# Nanobody variants against a Bacillus DUF370 domain-containing protein

Target, the DUF370 domain-containing protein: MFIHLGENVVVPIREIVAILDGQLFYSSTIVQEFIDGQSKTKEIIEISTTMKTIIVTLNQIYFSPLASVTLKRRSTQLFETGQINLENEQ

Starting nanobody (VHH): EVQLVESGGGVVQPGGSLRLSCAASGFTISDSWSYWYRQAAGIERELIAYIPNSGITFYVDSVKGRFTISRDNSENTMYLQMNSLRAEDTGLYYCARARKERTPSGTYRISGRHWGQGTLVTVSS

Folding the sequences together gives this model.
Amino acid sequence: MFIHLGENVVVPIREIVAILDGQLFYSSTIVQEFIDGQSKTKEIIEISTTMKTIIVTLNQIYFSPLASVTLKRRSTQLFETGQINLENEQ
Amino acid sequence: EVQLVESGGGVVQPGGSLRLSCAASGFTISDSWSYWYRQAAGIERELIAYIPNSGITFYVDSVKGRFTISRDNSENTMYLQMNSLRAEDTGLYYCARARKERTPSGTYRISGRHWGQGTLVTVSS
Repeated sequence: MFIHLGENVVVPIREIVAILDGQLFYSSTIVQEFIDGQSKTKEIIEISTTMKTIIVTLNQIYFSPLASVTLKRRSTQLFETGQINLENEQ
Repeated sequence: EVQLVESGGGVVQPGGSLRLSCAASGFTISDSWSYWYRQAAGIERELIAYIPNSGITFYVDSVKGRFTISRDNSENTMYLQMNSLRAEDTGLYYCARARKERTPSGTYRISGRHWGQGTLVTVSS
């Protein structure tokens, strides 16, 4: 199962580690340091010149022009299904 | 060939100021992500400031309000203005850049780090 991040870019949803509001790149030292650390071993893929959301995956970092609310909503629906399954496991 | 040459390091008293320069060749500094790192003896290099391609500047908390990063595109040079220096600011200061490349699909890839040789800053009385 894949999620579109804009243009022709798709990512397997199970590989998504984090979805961050793009403004955090400009305003949060913790996010800046995290992205710097990740980018030493991962490529950053800038999908367009407009960046609204940062998607961190197991292998790459994506700067997406799609709104973080939109991507979080799509991912939450699948994560909620996975969350329910994890909560039923003991 | 990509080169970054730092200059402006030296010995300064606590509370003093220094301005570091990073002259770039082999690439256009405005078409890359530009960084300043520092390294104290026996410690990994730490990020202190950077300018992504957007030109908006970012600082880690330890230097925020004291250090200012800037670029002069006409001179292909990046600067670090360091004010209110403290003993813990002593170290080797590196500029670095990440390459920005257009992919065949029309996205951009930001990758790697190209490092300068470093310039030494010593803050002591």

The site had a strand side and a helical side. The nanobody's CDR3 ran along the target strand I44–E46, pairing backbones through Y108 and I110. CDR2 and framework residues faced the target's helical F25, Y26, T29, Q32 and D36, while W33 of CDR1 lay against target I44 and F63.

Residues are numbered sequentially along each chain, without an antibody scheme. All structures and outcomes here were computed, not measured. Each candidate was made from, and compared with, the best variant so far, called the working design.

## 1. Y108→R

Y108→R in CDR3 was expected to reduce affinity sharply. The tyrosine had hydrogen-bonded to target E46, backbone to backbone. Arginine has the same backbone groups, yet the complex could no longer be modelled reliably, so that bond alone did not explain the loss.

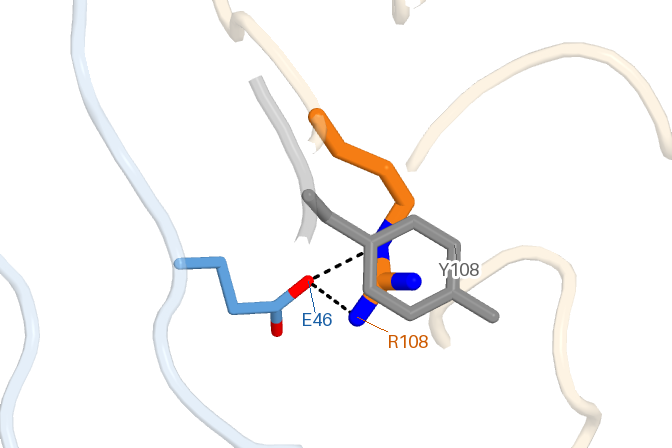
Y108→R beside target E46, with the old side chain in gray, the new one in orange and the target in blue. These views use one predicted model apiece and draw its polar contacts as dashes; the text goes by what most predictions agree on, which may be fewer bonds.

## 2. I110→Y

I110→Y, also in CDR3, badly underperformed in silico. Isoleucine had both paired with the backbone of target I44 and packed against it, whereas tyrosine gave no dependable binding geometry. A bulky ring may have fitted poorly where the chains ran so close.

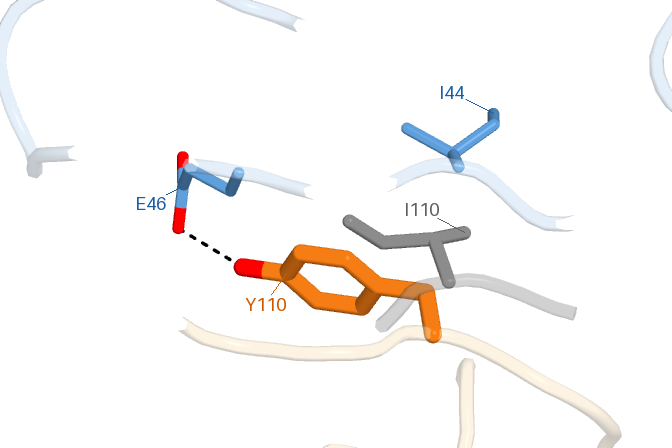
I110→Y with target I44 and E46.

## 3. I56→L/F58→Y

With I56→L/F58→Y in CDR2, the nanobody was predicted to bind far more weakly. I56 had only grazed target Y26, while F58 had rested against target F25, Y26 and Q32. Both changes were chemically conservative, but together they left the pose uncertain, and their effects could not be separated.

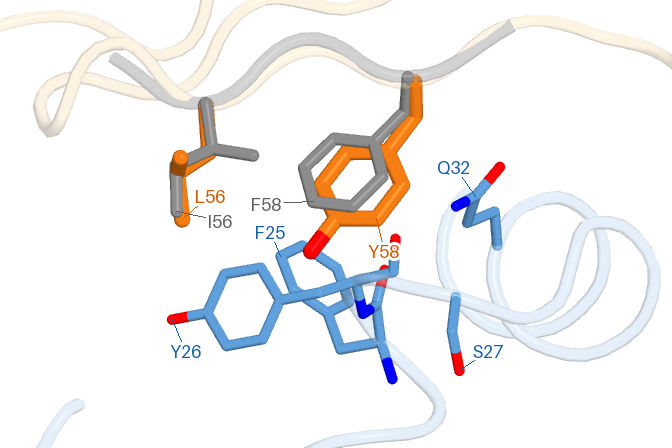
I56→L/F58→Y laid onto the working design's pose, near target F25, Y26, S27 and Q32.

## 4. T107→V

T107→V in CDR3 was expected to enhance affinity and was carried forward. Threonine had touched target I47, and valine reached target I45 as well. Replacing a hydroxyl with a methyl preserves the branched shape, and the more hydrophobic surface probably suited these isoleucines.

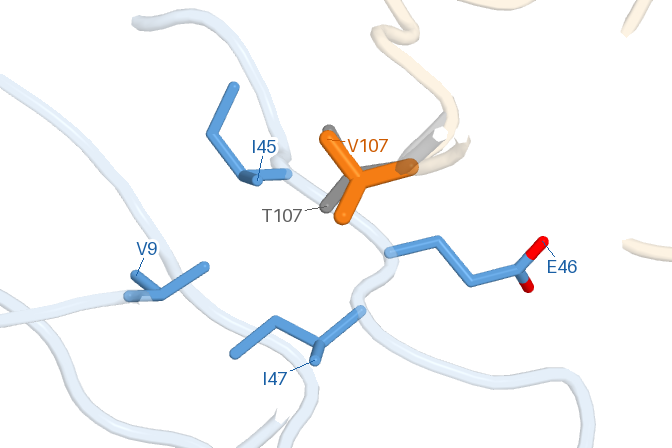
T107→V among target V9, I45, E46 and I47.

## 5. Y50→R

The CDR2 change Y50→R underperformed the new working design by a wide margin in silico. Tyrosine had leaned on target F25, and with arginine no convincing complex emerged. The likely cost was trading an aromatic partner for a charge beside a nonpolar ring.

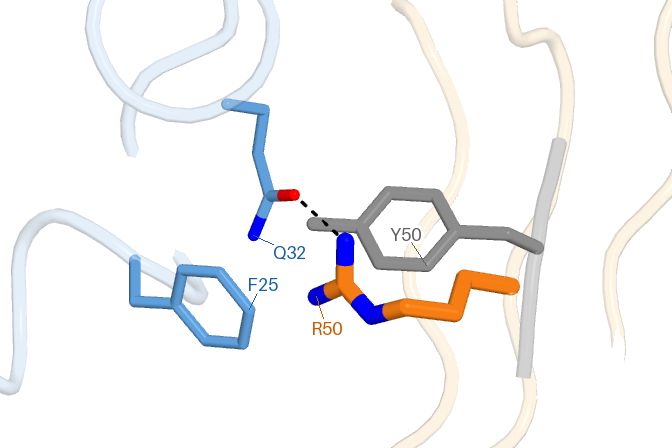
Y50→R next to target F25 and Q32.

## 6. N53→R

Much weaker binding was predicted for N53→R in CDR2. Asparagine had merely brushed target Y26 and E46, and the arginine variant could not be placed with confidence. Such faint contacts explained little, though the loop may have lacked room for a long side chain.

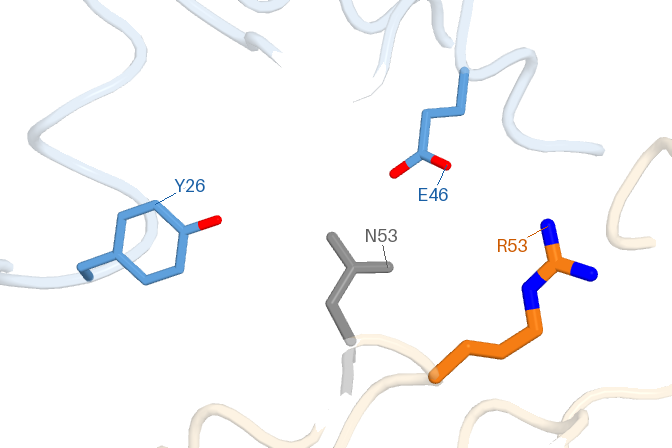
N53→R superimposed on the working design's pose, with target Y26 and E46.

## 7. F58→Q/K100→Y

F58→Q/K100→Y outperformed the working design in silico and replaced it. In CDR2, F58 had been lying against target Q32, whereas glutamine lay against target Y26. In CDR3, the lysine's salt bridge to target E46 gave way to a tyrosine that both hydrogen-bonded to that glutamate and packed against it. Framework D61 also gained a backbone hydrogen bond to target T29. This candidate alone could not show which change mattered.

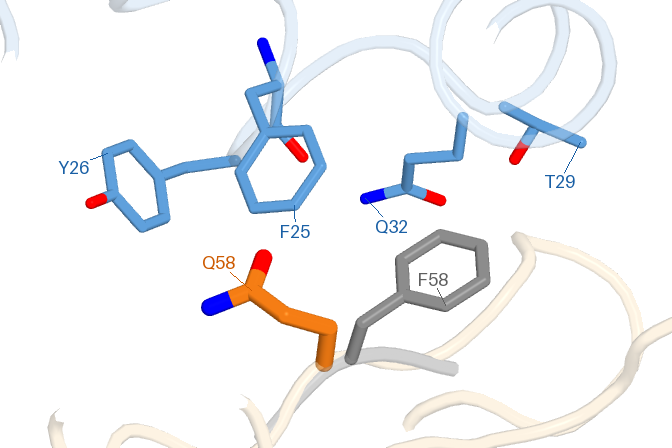
The F58→Q change of this pair, with target F25, Y26, T29 and Q32.

## 8. Q58→F

Reverting with Q58→F left predicted affinity about the same, so Q58 stayed. Phenylalanine contacted target F25 in addition to Y26, while a hydrogen bond from binder N53 to target E46 disappeared. Since either residue served at 58 with Y100 present, the preceding gain probably came from K100→Y, whose ring offered packing as well as a polar group.

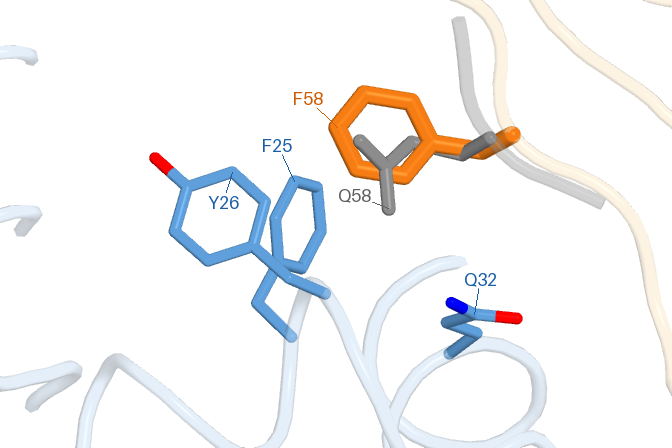
Q58→F facing target F25, Y26 and Q32.

## 9. R109→I

R109→I in CDR3 was expected to reduce affinity severely. Arginine had formed a salt bridge with target E43 and lain along E43 and I45, but isoleucine yielded no trustworthy pose. This mixed surface seemed to need arginine's combination of an aliphatic stem and a positive tip.

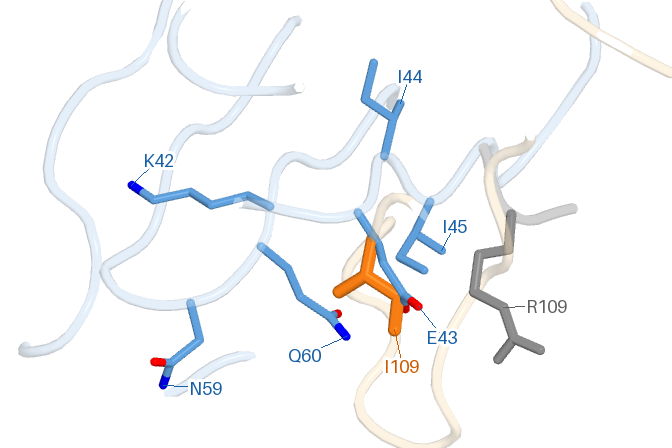
R109→I placed on the working design's pose, with target K42 through I45, N59 and Q60.

## 10. R113→Y

The candidate carrying R113→Y in CDR3 was predicted to bind much more weakly. On the target helix, arginine had made a salt bridge with D36, hydrogen-bonded to the side chain and backbone of S39, and rested against K40. A neutral tyrosine could hardly reproduce that network, which may be why its placement was unresolved.

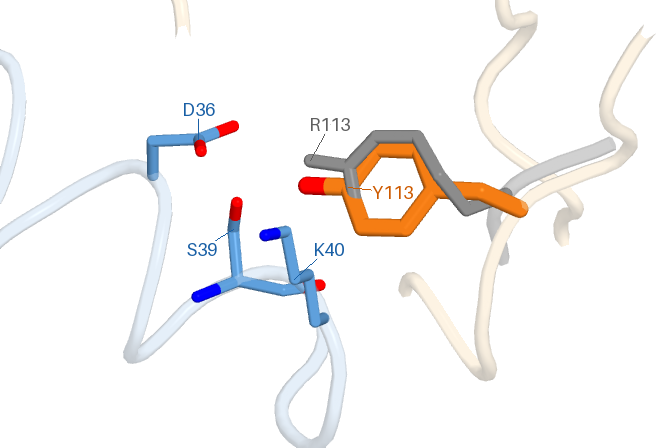
R113→Y overlaid on the working design's pose, beside target D36, S39 and K40.

## 11. Q58→T

Tighter binding was predicted for Q58→T, which joined V107 and Y100 in the working design. Threonine kept the contact with target Y26, and the additions lay elsewhere: framework L47 now met target Q32, and binder Y50 hydrogen-bonded to the backbone of target F25. The shorter side chain may have let its neighbours settle closer.

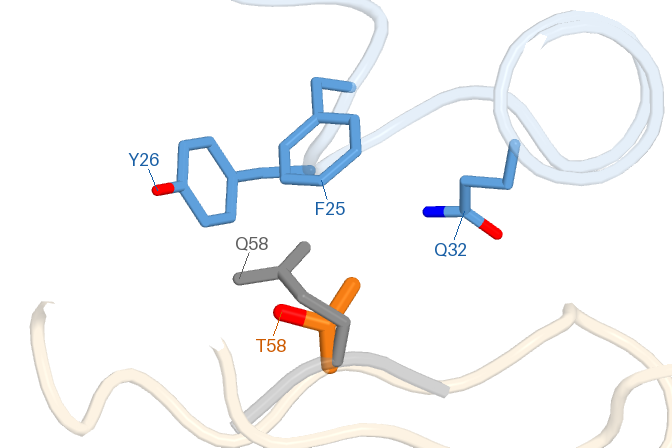
Q58→T with target F25, Y26 and Q32.

## 12. N53→S

N53→S in CDR2 underperformed heavily in silico. Asparagine had been hydrogen-bonded to target E46, and the serine variant had no well-defined pose. Serine may have been too short to reach, but candidate 8 had lost that bond without a net penalty, so this was a partial explanation at best.

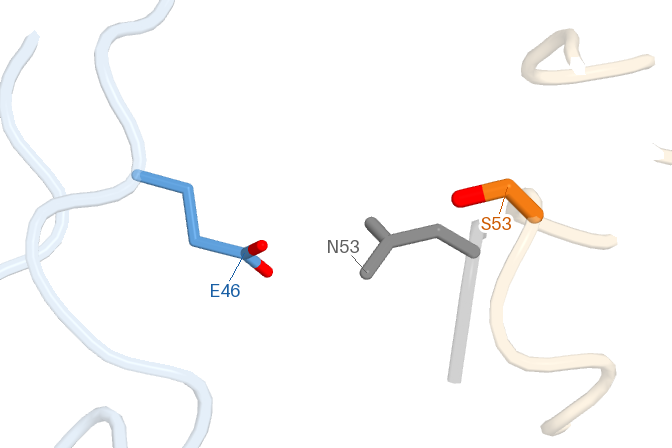
N53→S laid onto the working design's pose, opposite target E46.

## 13. T58→Y/E101→V

Together, T58→Y/E101→V were expected to reduce affinity greatly. T58 had touched target Y26, whereas E101 in CDR3 had no stable target contact. The variant's interface could not be modelled reliably. Tyrosine at 58 was a plausible suspect, but valine could also have disturbed the CDR3 loop.

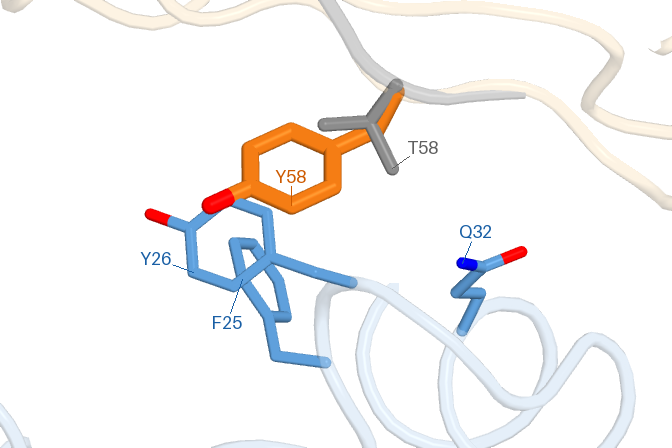
T58→Y from this pair, set on the working design's pose near target F25, Y26 and Q32.

## 14. T58→R/I110→L

T58→R/I110→L was predicted to bind far more weakly. The original residues had packed against target Y26 and I44, respectively, and no credible arrangement was found for their replacements. Either the long, charged side chain in CDR2 or the altered branching at the CDR3 strand pairing could have been responsible.

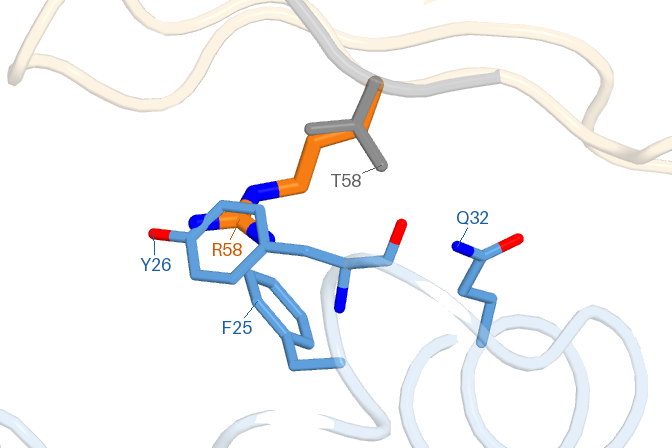
T58→R from this pair, overlaid on the working design's pose with target F25, Y26 and Q32.

## 15. V107→F

V107→F in CDR3 roughly matched the working design in silico, and valine was retained. The ring kept the contacts with target I45 and I47 and extended to target E7 and V9. There was evidently room for a larger hydrophobic group, but covering more surface brought no predicted benefit.

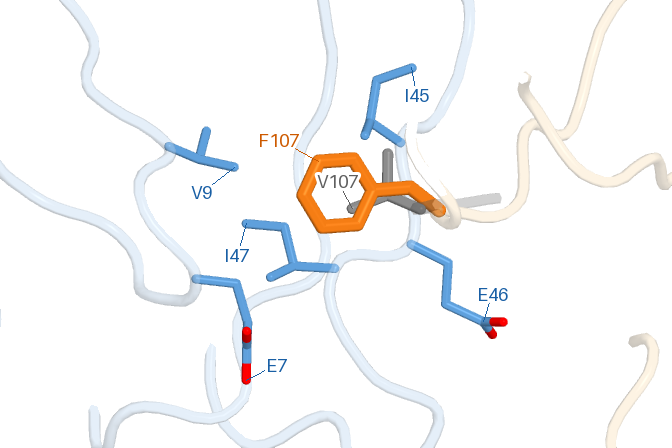
V107→F among target E7, V9, I45, E46 and I47.

## 16. N53→S/T58→Y

The CDR2 pair N53→S/T58→Y markedly underperformed in silico. Where asparagine had bonded to target E46 and threonine had met target Y26, new contacts could not be assigned with confidence. N53→S had been very costly by itself, so this said little about tyrosine.

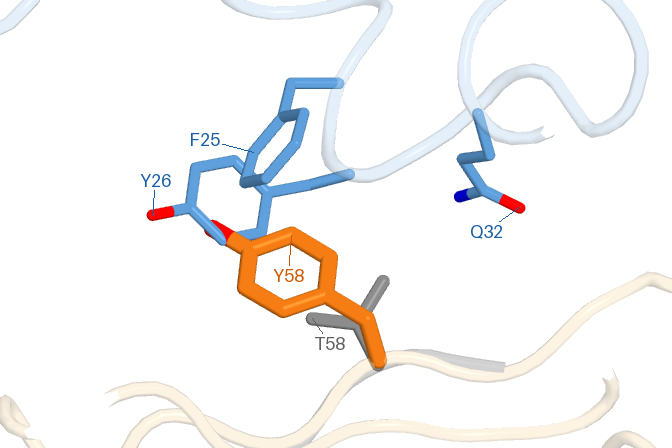
T58→Y from this pair, superimposed on the working design's pose by target F25, Y26 and Q32.

## 17. S111→K

S111→K in CDR3 was expected to reduce affinity steeply. Serine had sat against target E43, and lysine left the binding mode uncertain. Although opposite charges attract, the long side chain may have crowded this spot or been repelled by binder R109 and R113.

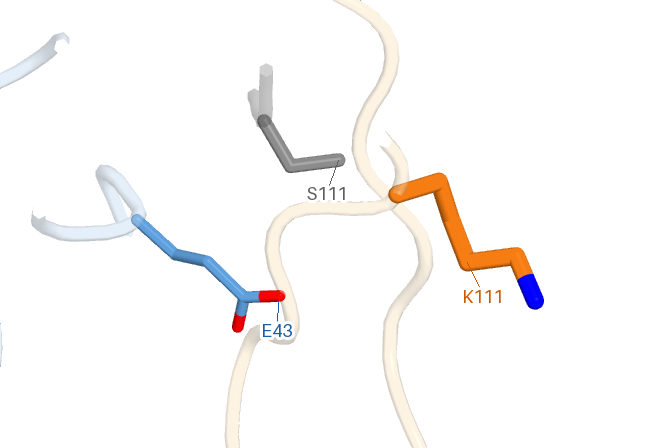
S111→K placed on the working design's pose beside target E43.

## The best design and what the target wants

Candidate 11 was the best overall. It carried F58→T/K100→Y/T107→V, far outperformed the start in silico and had a confidently predicted interface.

Its sequence: EVQLVESGGGVVQPGGSLRLSCAASGFTISDSWSYWYRQAAGIERELIAYIPNSGITTYVDSVKGRFTISRDNSENTMYLQMNSLRAEDTGLYYCARARYERTPSGVYRISGRHWGQGTLVTVSS

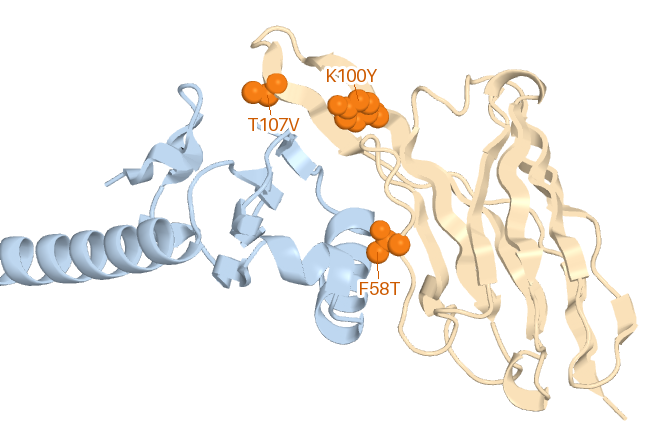
The final complex, with the target in pale blue, the nanobody in pale orange and the side chains changed from the start as orange spheres.

Along the target strand, the predictions favored a CDR3 that paired backbones through Y108 and I110. They preferred a hydrophobic residue at 107 against target I45 and I47, with valine sufficient, and apparently tyrosine over lysine at 100, facing target E46. Near target E43, they favored arginine at 109 and a small serine at 111.

On the helical side, they favored arginine at 113 for target D36 and S39, an aromatic Y50 against target F25, and a compact threonine at 58 beside target Y26. Nearby, binder N53 fared much better than either serine or arginine. Binder W33, Y37, L47 and D61 also lined the interface but were never varied.

The changes to avoid, by these predictions, were replacing either interface arginine with a neutral residue, adding positive charge at 50, 53, 108 or 111, and putting a bulky ring at 110. Tyrosine or arginine at 58 and leucine at 110 appeared only in poorly ranked pairs, so they remained suspect but untested alone.